The target is a DUF6894 family protein from Roseovarius: MAHFYFDVNDGRKRSVDDYGVTYNIKDEAKQAAMRELSLIIRDDLPDGERANYVVTVRDETSTPIYVVMAAVMGESLLEYT

The starting antibody Fv, with heavy (H:) and light (L:) chains each numbered sequentially, is: VH: QVQLVQSGAEVKKPGSSVKVSCKASGGTFSGDHVSWVRQAPGQGLEWMGWINTYSGYANYAQKFQGRVIITADESSNTAYMELNSLKSEDTAVYYCAKPGDLSRSEILRRLDKRIAIWGQGTMVTVSS VL: DIVLTQTPLSLPVSLGDQASISCRSSQSLLDEDGNTFLHWYLQKPGQSPKLLIYKVSNRESGVPDRFSGSGSGTDFTLKISRVEAEDLGVYFCSQVAKGGIMTFGAGTKLELK

Modelled complex:
Amino acid sequence: MAHFYFDVNDGRKRSVDDYGVTYNIKDEAKQAAMRELSLIIRDDLPDGERANYVVTVRDETSTPIYVVMAAVMGESLLEYT
Amino acid sequence: QVQLVQSGAEVKKPGSSVKVSCKASGGTFSGDHVSWVRQAPGQGLEWMGWINTYSGYANYAQKFQGRVIITADESSNTAYMELNSLKSEDTAVYYCAKPGDLSRSEILRRLDKRIAIWGQGTMVTVSS
Amino acid sequence: DIVLTQTPLSLPVSLGDQASISCRSSQSLLDEDGNTFLHWYLQKPGQSPKLLIYKVSNRESGVPDRFSGSGSGTDFTLKISRVEAEDLGVYFCSQVAKGGIMTFGAGTKLELK
């Protein structure tokens, strides 16, 4: 079992995980980061037309071991006056 | 909405131990951390530590290191705080508290650092 | 260790008054990522603390807009534009530091004259 920290950069601000979560193996932490990214986008997406999301997994020594990223962009195709 | 329900008041003698329980009702802890905070009569609030209720990983305030044990039982949806070697200055109301239900993302709840849900408090009186 | 100093310790008011409560930190609460985890709680007699304001100026859901928070760095203020009877009690500022370590101000008692 090992303890991992999940930091998020939403393209505007970076937030540091001071609490973390313990998993049996590193692959569980990677899967959690991927799963959580979708939930983070869902909570934030209604407020923005363009966003970049980065979830960084750090180990007990604060060393980055995994990163998952997504970019979301919307664009109007017609101009209205 | 999740509520935190704590065990009843206790009267203890100096040198003994107390174990206070904190049960999530109307839901689960959802893997959130639970913080323990105490308040002596007529005094301010003092943080004791937190536990991740999924993993059982705990972090303690230095003042209480070696005297406090914070645990969680996921199957019963209950967190515990045990304080050993009780002294009269440990007389206080003990609260458990957790993040609010602002997001389905457990990461966002941790990053927000907003402690919104508090138990009703447990009075512990230490007297000879 | 971060120390939060609240002033005044007691604030007598009449209903309908404006109230202002100060919280000063022993060191800057602005972290390297631009966040400030300074929060305000109200504790009514016989009750547990209730979160009012988080991250300096954001009202928790269900908190009336007569409550506002402001400040930066080391100096923070909670204002109540028109005090109501339900607002009486003890107000605490709090901060969350690295490692999830919490500290609290000593409290400000808002009470009737």
């Amino acid at each position: 079992m090992a303890h991992f920290y999940f930091d998020v950069n939403d393209g505007r601000k970076r937030s540091v995980d001071d609490y973390g979560v313990t998993y049996n193996i590193k692959d569980e932490a990677k899967q959690a980061a991927m799963r959580e990214l979708s939930l983070i986008i869902r909570d934030d997406l209604p407020d923005g037309e363009r966003a970049n999301y980065v979830v960084t997994v750090r180990d007990e020594t604060s060393t980055p071991i995994y990163v998952v990223m997504a970019a979301v962009m919307g664009e109007s195709l017609l101009e209205y006056t | 909405q999740v509520q935190l329900v704590q065990s009843g008041a206790e009267v203890k003698k100096p040198g003994s131990s107390v174990k206070v329980s904190c049960k999530a009702s109307g839901g689960t802890f959802s893997g959130d951390h639970v913080s323990w905070v105490r308040q002596a009569p007529g005094q301010g609030l003092e943080w004791m530590g937190w536990i991740n209720t999924y993993s059982g990983y705990a972090n303690y305030a230095q003042k209480f290191q070696g005297r406090v044990i914070i645990t969680a039982d996921e199957s019963s949806n209950t967190a515990y705080m045990e304080l050993n070697s009780l002294k009269s200055e440990d007389t206080a109301v003990y609260y458990c508290a957790k993040p609010g239900d602002l997001s389905r993302s457990e990461i966002l709840r941790r990053l927000d650092k907003r402690i919104a849900i508090w138990g009703q408090g447990t009075m512990v009186t230490v007297s000879s | 260790d971060i120390v939060l100093t609240q002033t005044p310790l007691s604030l007598p008011v009449s209903l309908g008054d404006q109230a202002s409560i100060s919280c000063r930190s022993s060191q800057s609460l602005l972290d390297e990522d631009g966040n400030t985890f300074l929060h305000w709680y109200l504790q009514k007699p016989g009750q547990s603390p209730k979160l009012l304001i988080y991250k300096v100026s954001n009202r928790e859901s269900g908190v009336p807009d007569r409550f506002s928070g402001s400040g930066s760095g080391t100096d923070f203020t909670l204002k109540i534009s028109r005090v109501e009877a339900e607002d009486l009690g003890v107000y605490f500022c709090s901060q969350v530091a690295k490692g999830g370590i919490m500290t609290f101000g000593a409290g400000t008692k808002l009470e009737l004259k």

Every structure and effect described here comes from a computer model's assessment of the interface, not from measurement.

## Mutant 1

H:Ser103→Asp replaces a CDR-H3 serine that hydrogen-bonds to target Asp43. The change is predicted to weaken binding, so the starting Fv remains the working design. No reliable binding geometry emerges, but trading a hydrogen-bond donor for a carboxylate beside another carboxylate probably causes repulsion.

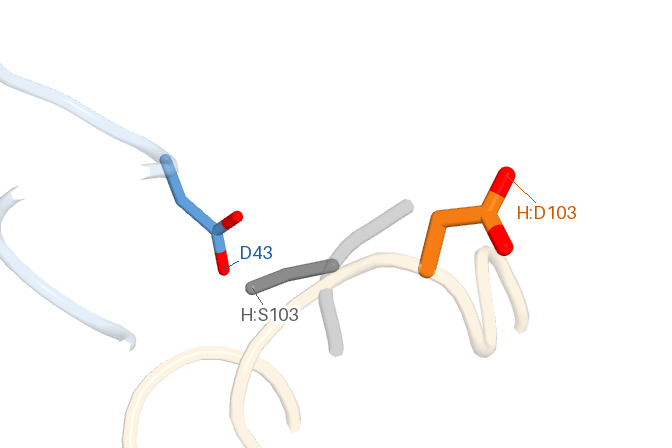
H:Ser103→Asp beside target Asp43, with the old side chain gray, the new one orange and the target blue. Throughout, dashed lines are the polar contacts of just the one model drawn; the discussion ignores those that don't recur across predictions.

## Mutant 2

In H:Ser105→Ile/L:Asp33→Tyr/L:Gly100→Ser, the original serine hydrogen-bonds to target Glu36 and touches Leu39, the aspartate forms a salt bridge with target Arg14, and the glycine grazes target Asp18 and Tyr19. The calculation strongly disfavors the combination. Its placement is uncertain; losing two polar interactions could explain the result, though no single change can be blamed.

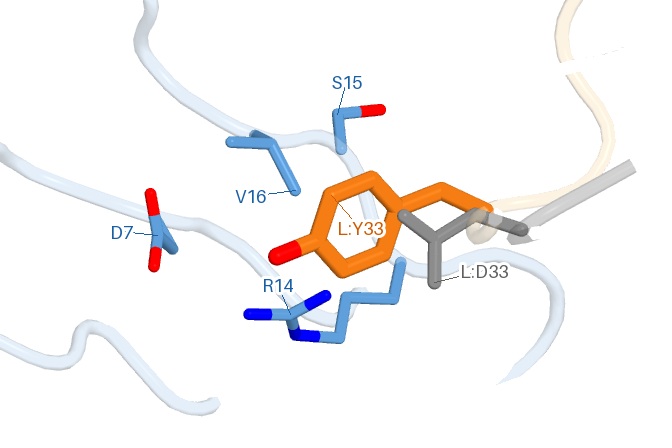
L:Asp33→Tyr overlaid on the earlier design's pose, with target Asp7, Arg14, Ser15 and Val16.

## Mutant 3

H:His33→Leu alters a CDR-H1 residue resting against target Tyr19. This is expected to reduce affinity. The complex is not modelled dependably, but a flat, polar imidazole may suit the tyrosine ring better than a branched aliphatic group does.

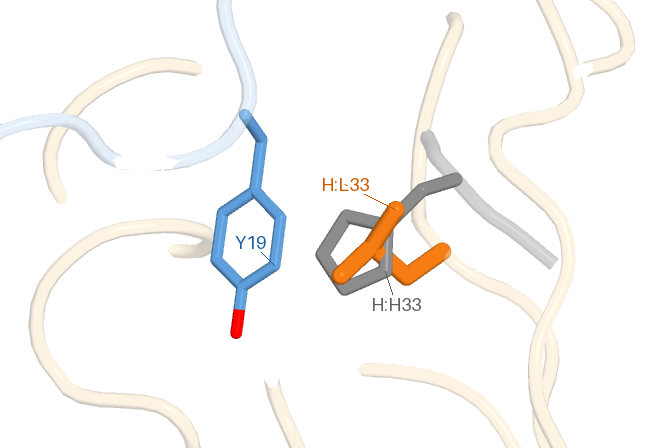
H:His33→Leu next to target Tyr19.

## Mutant 4

H:Ser55→Ile enlarges a CDR-H2 residue that contacts target Thr22. A large predicted loss follows, with no trustworthy pose. A bulky hydrophobe may fit poorly here, and its side chain cannot hydrogen-bond to the threonine.

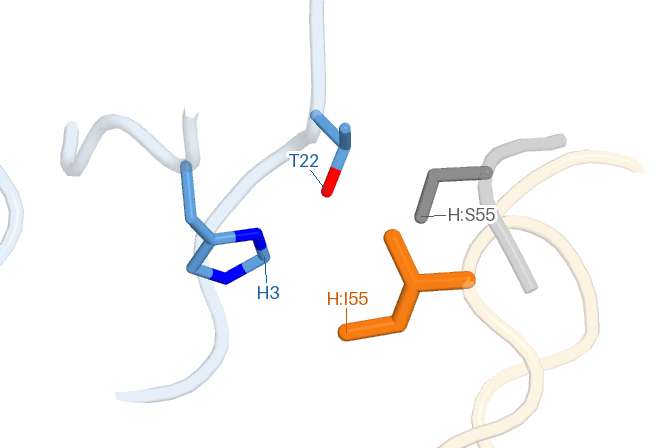
H:Ser55→Ile with target His3 and Thr22.

## Mutant 5

H:Arg110→Asn replaces a CDR-H3 arginine that pairs with target Asp17 and lies against Tyr19. Binding is predicted to weaken sharply. The new contacts are uncertain, but a short, neutral amide cannot keep the salt bridge, which this version of the interface may depend on.

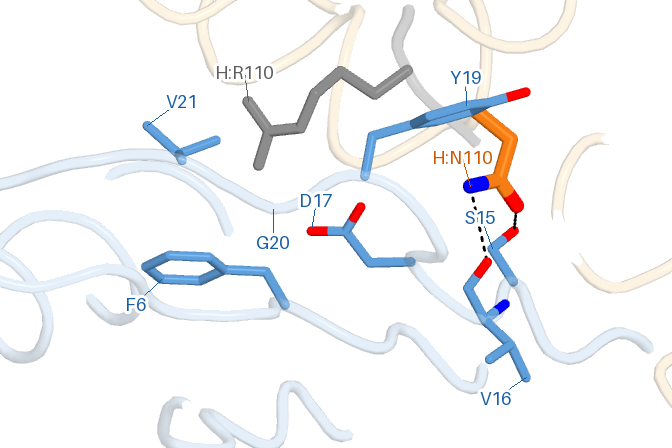
H:Arg110→Asn among target residues including Asp17, Tyr19 and Gly20.

## Mutant 6

Next comes H:Ser103→Asp/H:Glu106→Phe/L:Asn35→Asp. The serine hydrogen-bonds to target Asp43, while the glutamate makes a backbone hydrogen bond to target Glu36 despite their like charges. The asparagine touches target Lys13 and bonds to the Arg14 backbone. The set is heavily disfavored by the calculation and cannot be placed reliably. H:Asp103, already unfavorable alone, probably contributes.

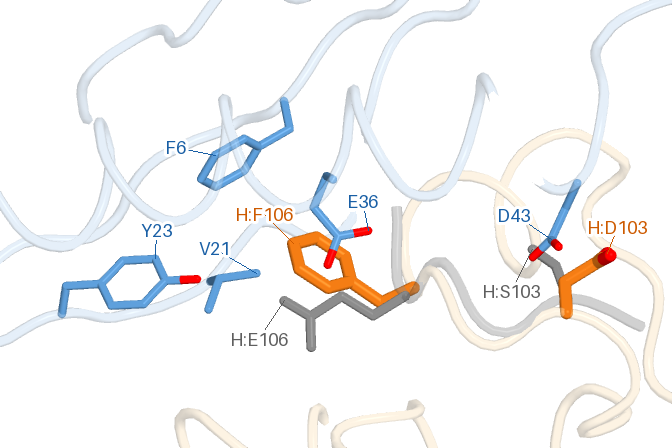
H:Glu106→Phe and H:Ser103→Asp with target Phe6, Val21, Tyr23, Glu36 and Asp43.

## Mutant 7

H:Glu106→Phe/H:Lys113→Arg changes the glutamate beside target Glu36 and a lysine salt-bridged to target Asp18. The result is a predicted loss. Removing a like-charge contact while keeping a cation looks chemically reasonable, and without a dependable structure the loss goes unexplained.

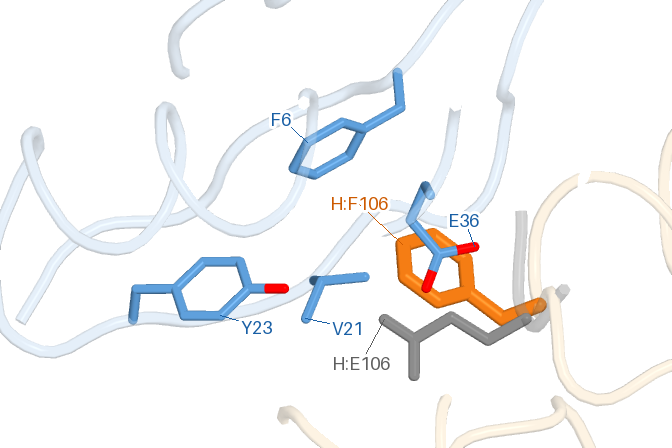
H:Glu106→Phe with target Phe6, Val21, Tyr23 and Glu36.

## Mutant 8

H:Gly31→Tyr/H:Ser103→Asp alters a CDR-H1 glycine with no stable target contact, along with the serine bonded to target Asp43. Affinity is expected to fall. The pose is unresolved, and since H:Asp103 alone also gives a predicted loss, this says little about the tyrosine.

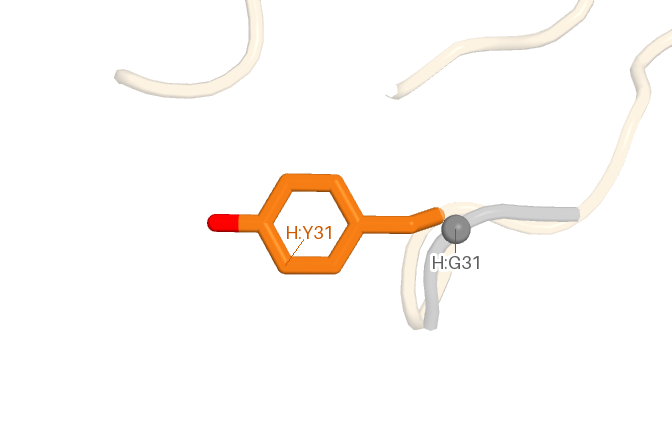
H:Gly31→Tyr overlaid on the earlier design's pose, with no target residue near enough to draw.

## Mutant 9

H:Lys113→Ile replaces the lysine that touches and pairs with target Asp18. The calculation disfavors it by a wide margin. No clear pose results, but the likely cost is a lost salt bridge, leaving a carboxylate facing hydrocarbon.

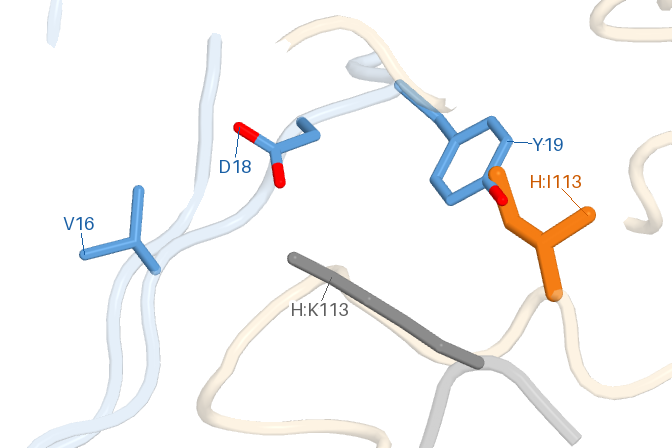
H:Lys113→Ile superimposed on the earlier design's pose, with target Val16, Asp18 and Tyr19.

## Mutant 10

In H:Ile107→Tyr/H:Lys113→Tyr, the isoleucine sits against target Phe6 and Glu36, bonding to the latter through its backbone, and the lysine pairs with target Asp18. This mutant is predicted to bind much more weakly, and its geometry is uncertain. The positive charge is lost again, and a tyrosine may also crowd the site at target Phe6. The working design is still the starting Fv.

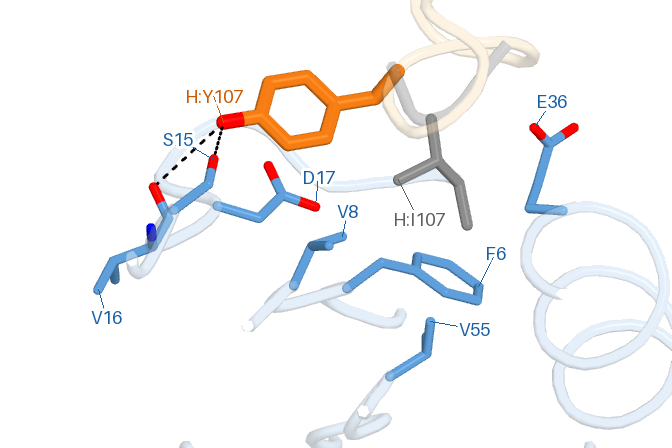
H:Ile107→Tyr among target residues including Phe6, Val8, Glu36 and Val55.

## Mutant 11

H:Glu106→Phe/H:Leu111→Met changes the glutamate near target Glu36 and a leucine touching target Val8, Ser15, Val16 and Asp17. The pair is predicted to strengthen binding and becomes the working design.

H:Phe106 keeps the backbone bond to target Glu36 and adds packing against Phe6 and Val21. H:Met111 touches target Val8 and makes a backbone hydrogen bond to Ser15. Replacing charge repulsion with hydrophobic contact plausibly helps, but the phenylalanine also appears in two disfavored mutants, so it cannot take the credit alone.

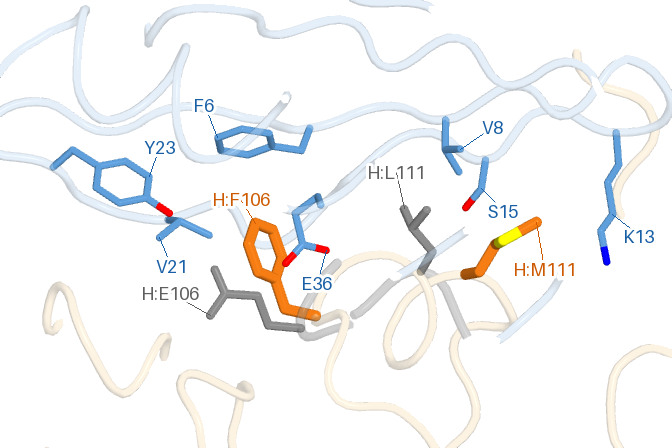
H:Leu111→Met and H:Glu106→Phe with target residues including Phe6, Val8, Ser15, Val21 and Glu36.

## Mutant 12

H:Ser55→Asp/H:Lys113→Arg acts on a serine that now only brushes target His3 and Thr22, and a lysine that engages target Asp18 and the Val16 backbone. The calculation favors this mutant, and both changes are carried forward.

H:Asp55 hydrogen-bonds to both the side chain and backbone of target Thr22, which an isoleucine side chain cannot do. H:Arg113 keeps the salt bridge to target Asp18 and also lies against it. The added hydrogen bonds may explain the gain, although neither change is tested alone.

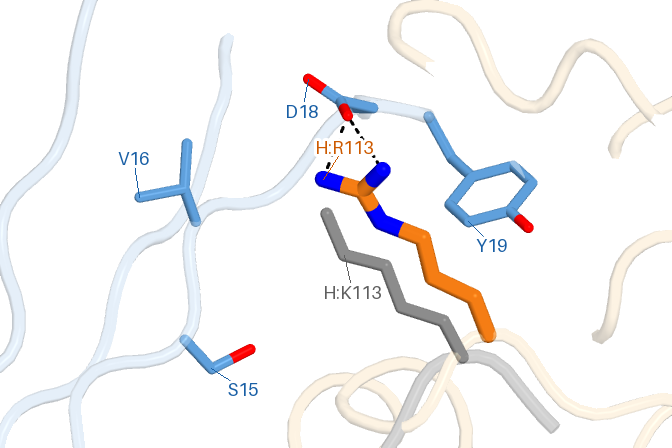
H:Lys113→Arg with target Ser15, Val16, Asp18 and Tyr19.

## Mutant 13

H:Ser103→Pro/L:Gly99→Ser changes the serine bonded to target Asp43 and a CDR-L3 glycine that skims target Asp18. Affinity is expected to drop steeply, so neither is kept.

The proline still touches target Asp43 but has no hydrogen bond, and L:Ser99 finds no steady partner. Elsewhere, L:Asp33 loses its salt bridge to target Arg14, and CDR-H3 loses some packing on target Leu39 and Asp44. Proline may both remove a useful donor and constrain the loop.

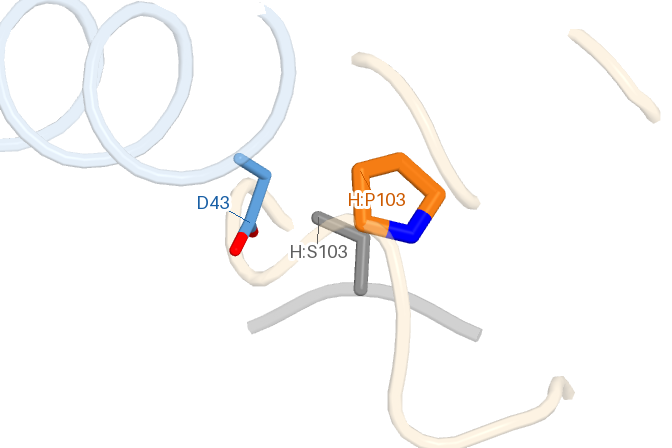
H:Ser103→Pro beside target Asp43.

## Mutant 14

H:Trp50→Asn replaces a CDR-H2 indole lying against target Tyr19. This gives a predicted loss, and the tryptophan stays. The asparagine makes no lasting target contact, and L:Asn35 loses its bond to the backbone of target Arg14. A large side chain seems necessary to reach the tyrosine from here.

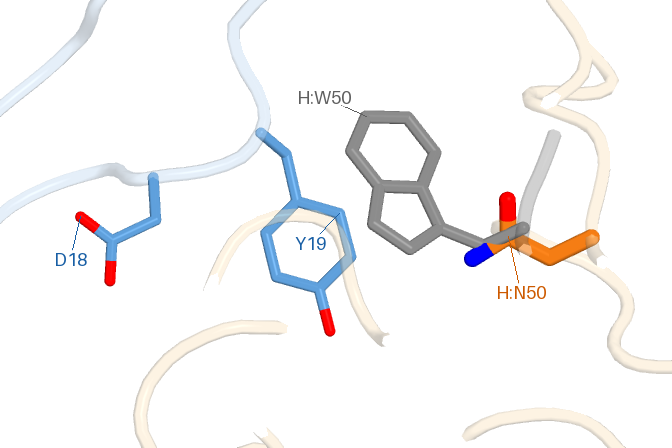
H:Trp50→Asn with target Asp18 and Tyr19.

## Mutant 15

In H:Gly31→Tyr/H:Leu102→Arg/H:Arg110→Asn, the glycine and leucine have no consistent target contact. H:Arg110 pairs with target Asp17, touches Tyr19 and bonds to the Gly20 backbone. Together the changes are expected to enhance affinity, and all three enter the working design.

H:Tyr31 reaches target Val21 and hydrogen-bonds to Tyr23, H:Arg102 has no steady partner, and H:Asn110 retains only the contact with target Tyr19. That asparagine is strongly disfavored alone in the starting Fv, so the new tyrosine contacts or the earlier changes may be compensating for it.

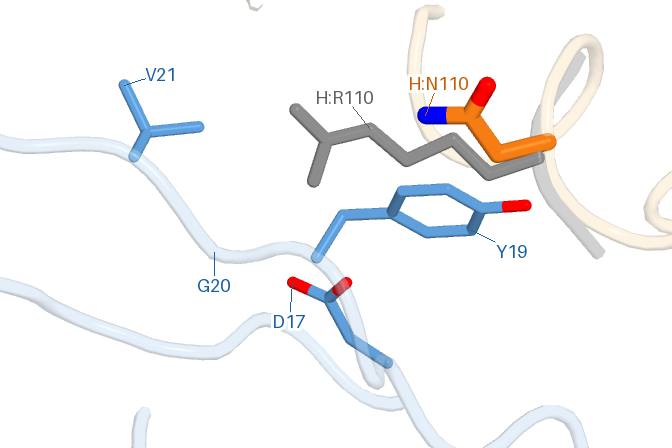
H:Arg110→Asn with target Asp17, Tyr19, Gly20 and Val21.

## Mutant 16

H:Ser105→His/L:Ala97→Pro replaces the serine that bonds to target Glu36 and touches Leu39, plus an alanine in marginal contact with target Asp18. The predicted loss is large, and the pair is dropped. There is no reliable structure to inspect. Both mutants that enlarge H:Ser105 fare badly, suggesting limited room against the helix, though each carries other changes.

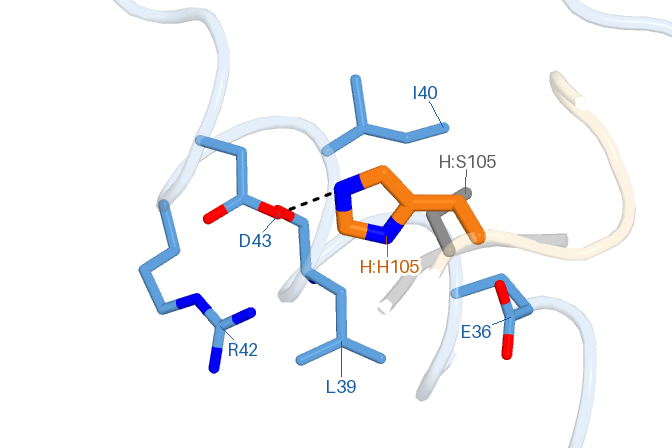
H:Ser105→His with target Glu36, Leu39, Ile40, Arg42 and Asp43.

## Mutant 17

L:Asn35→Asp alters the CDR-L1 amide that hydrogen-bonds to the backbone of target Arg14. Predicted binding is essentially unchanged, and the working design keeps asparagine. The aspartate forms a salt bridge with that arginine instead, so one polar interaction may simply offset the other.

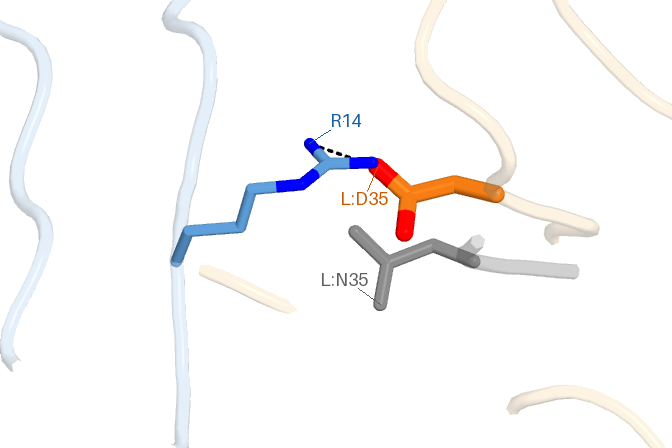
L:Asn35→Asp beside target Arg14.

## Mutant 18

L:Asp31→Asn neutralizes a CDR-L1 residue with no steady target contact. It is favored by the calculation and kept.

The asparagine has no steady contact either, but its neighbors' contacts shift. L:Glu32 gains a backbone hydrogen bond to target Arg14 and touches Val16, while L:Asp33 gains contact with target Ser15 and loses its Arg14 salt bridge. The effect appears indirect, perhaps because less charge lets this acidic loop settle differently.

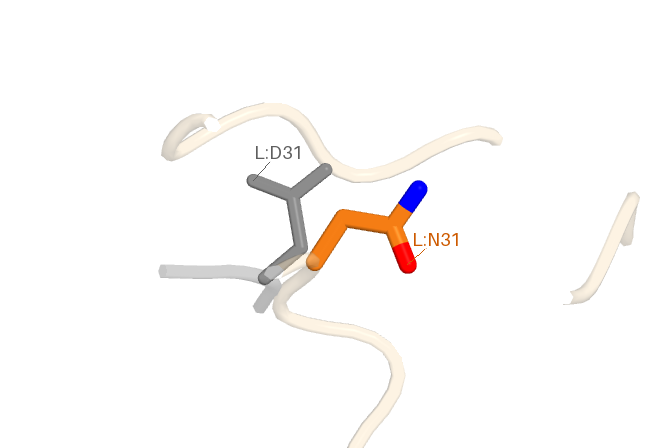
L:Asp31→Asn, with no target residue close enough to show.

## The overall best design

Mutant 18 is the best design, with a large predicted gain over the start. It carries H:Gly31→Tyr/H:Ser55→Asp/H:Leu102→Arg/H:Glu106→Phe/H:Arg110→Asn/H:Leu111→Met/H:Lys113→Arg/L:Asp31→Asn.

Its sequence is: VH: QVQLVQSGAEVKKPGSSVKVSCKASGGTFSYDHVSWVRQAPGQGLEWMGWINTYDGYANYAQKFQGRVIITADESSNTAYMELNSLKSEDTAVYYCAKPGDRSRSFILRNMDRRIAIWGQGTMVTVSS VL: DIVLTQTPLSLPVSLGDQASISCRSSQSLLNEDGNTFLHWYLQKPGQSPKLLIYKVSNRESGVPDRFSGSGSGTDFTLKISRVEAEDLGVYFCSQVAKGGIMTFGAGTKLELK

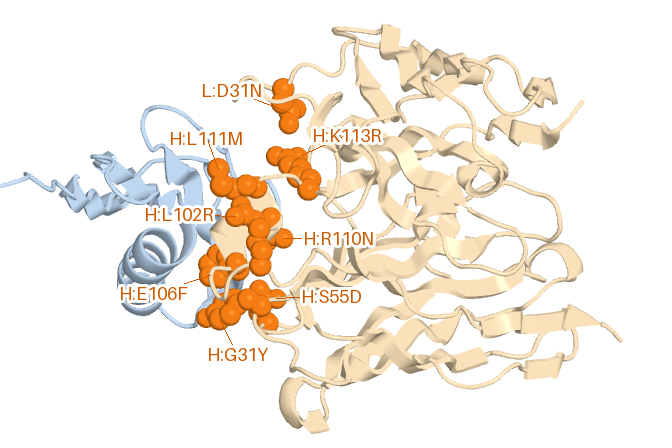
The whole final complex, with the target pale blue, the binder pale orange and side chains that differ from the start as orange spheres.

## What this target wants

The predictions favor a hydrophobic CDR-H3 center, with H:Phe106, H:Ile107 and H:Leu108 covering target Phe6, Val8, Val21 and Ile40. Beside it, small hydroxyl side chains at H:103 and H:105 hydrogen-bond to target Asp43 and Glu36, and a cation at H:113 pairs with target Asp18.

Around that center they favor rings: H:His33 and H:Trp50 against target Tyr19, and H:Tyr31 against target Val21 and Tyr23. A hydrogen-bond acceptor at H:55 suits target Thr22, and neutral L:Asn31 appears to help CDR-L1 lie along target Arg14 to Val16. The heavy-chain gains all come in combinations, so those individual preferences are less certain.

The calculations argue against an acid or proline at H:103, bulk at H:105, a branched hydrophobe at H:55, an uncharged residue at H:113, and removing the rings around target Tyr19. Giving up the H:Arg110 salt bridge is tolerated only in a design with several other changes.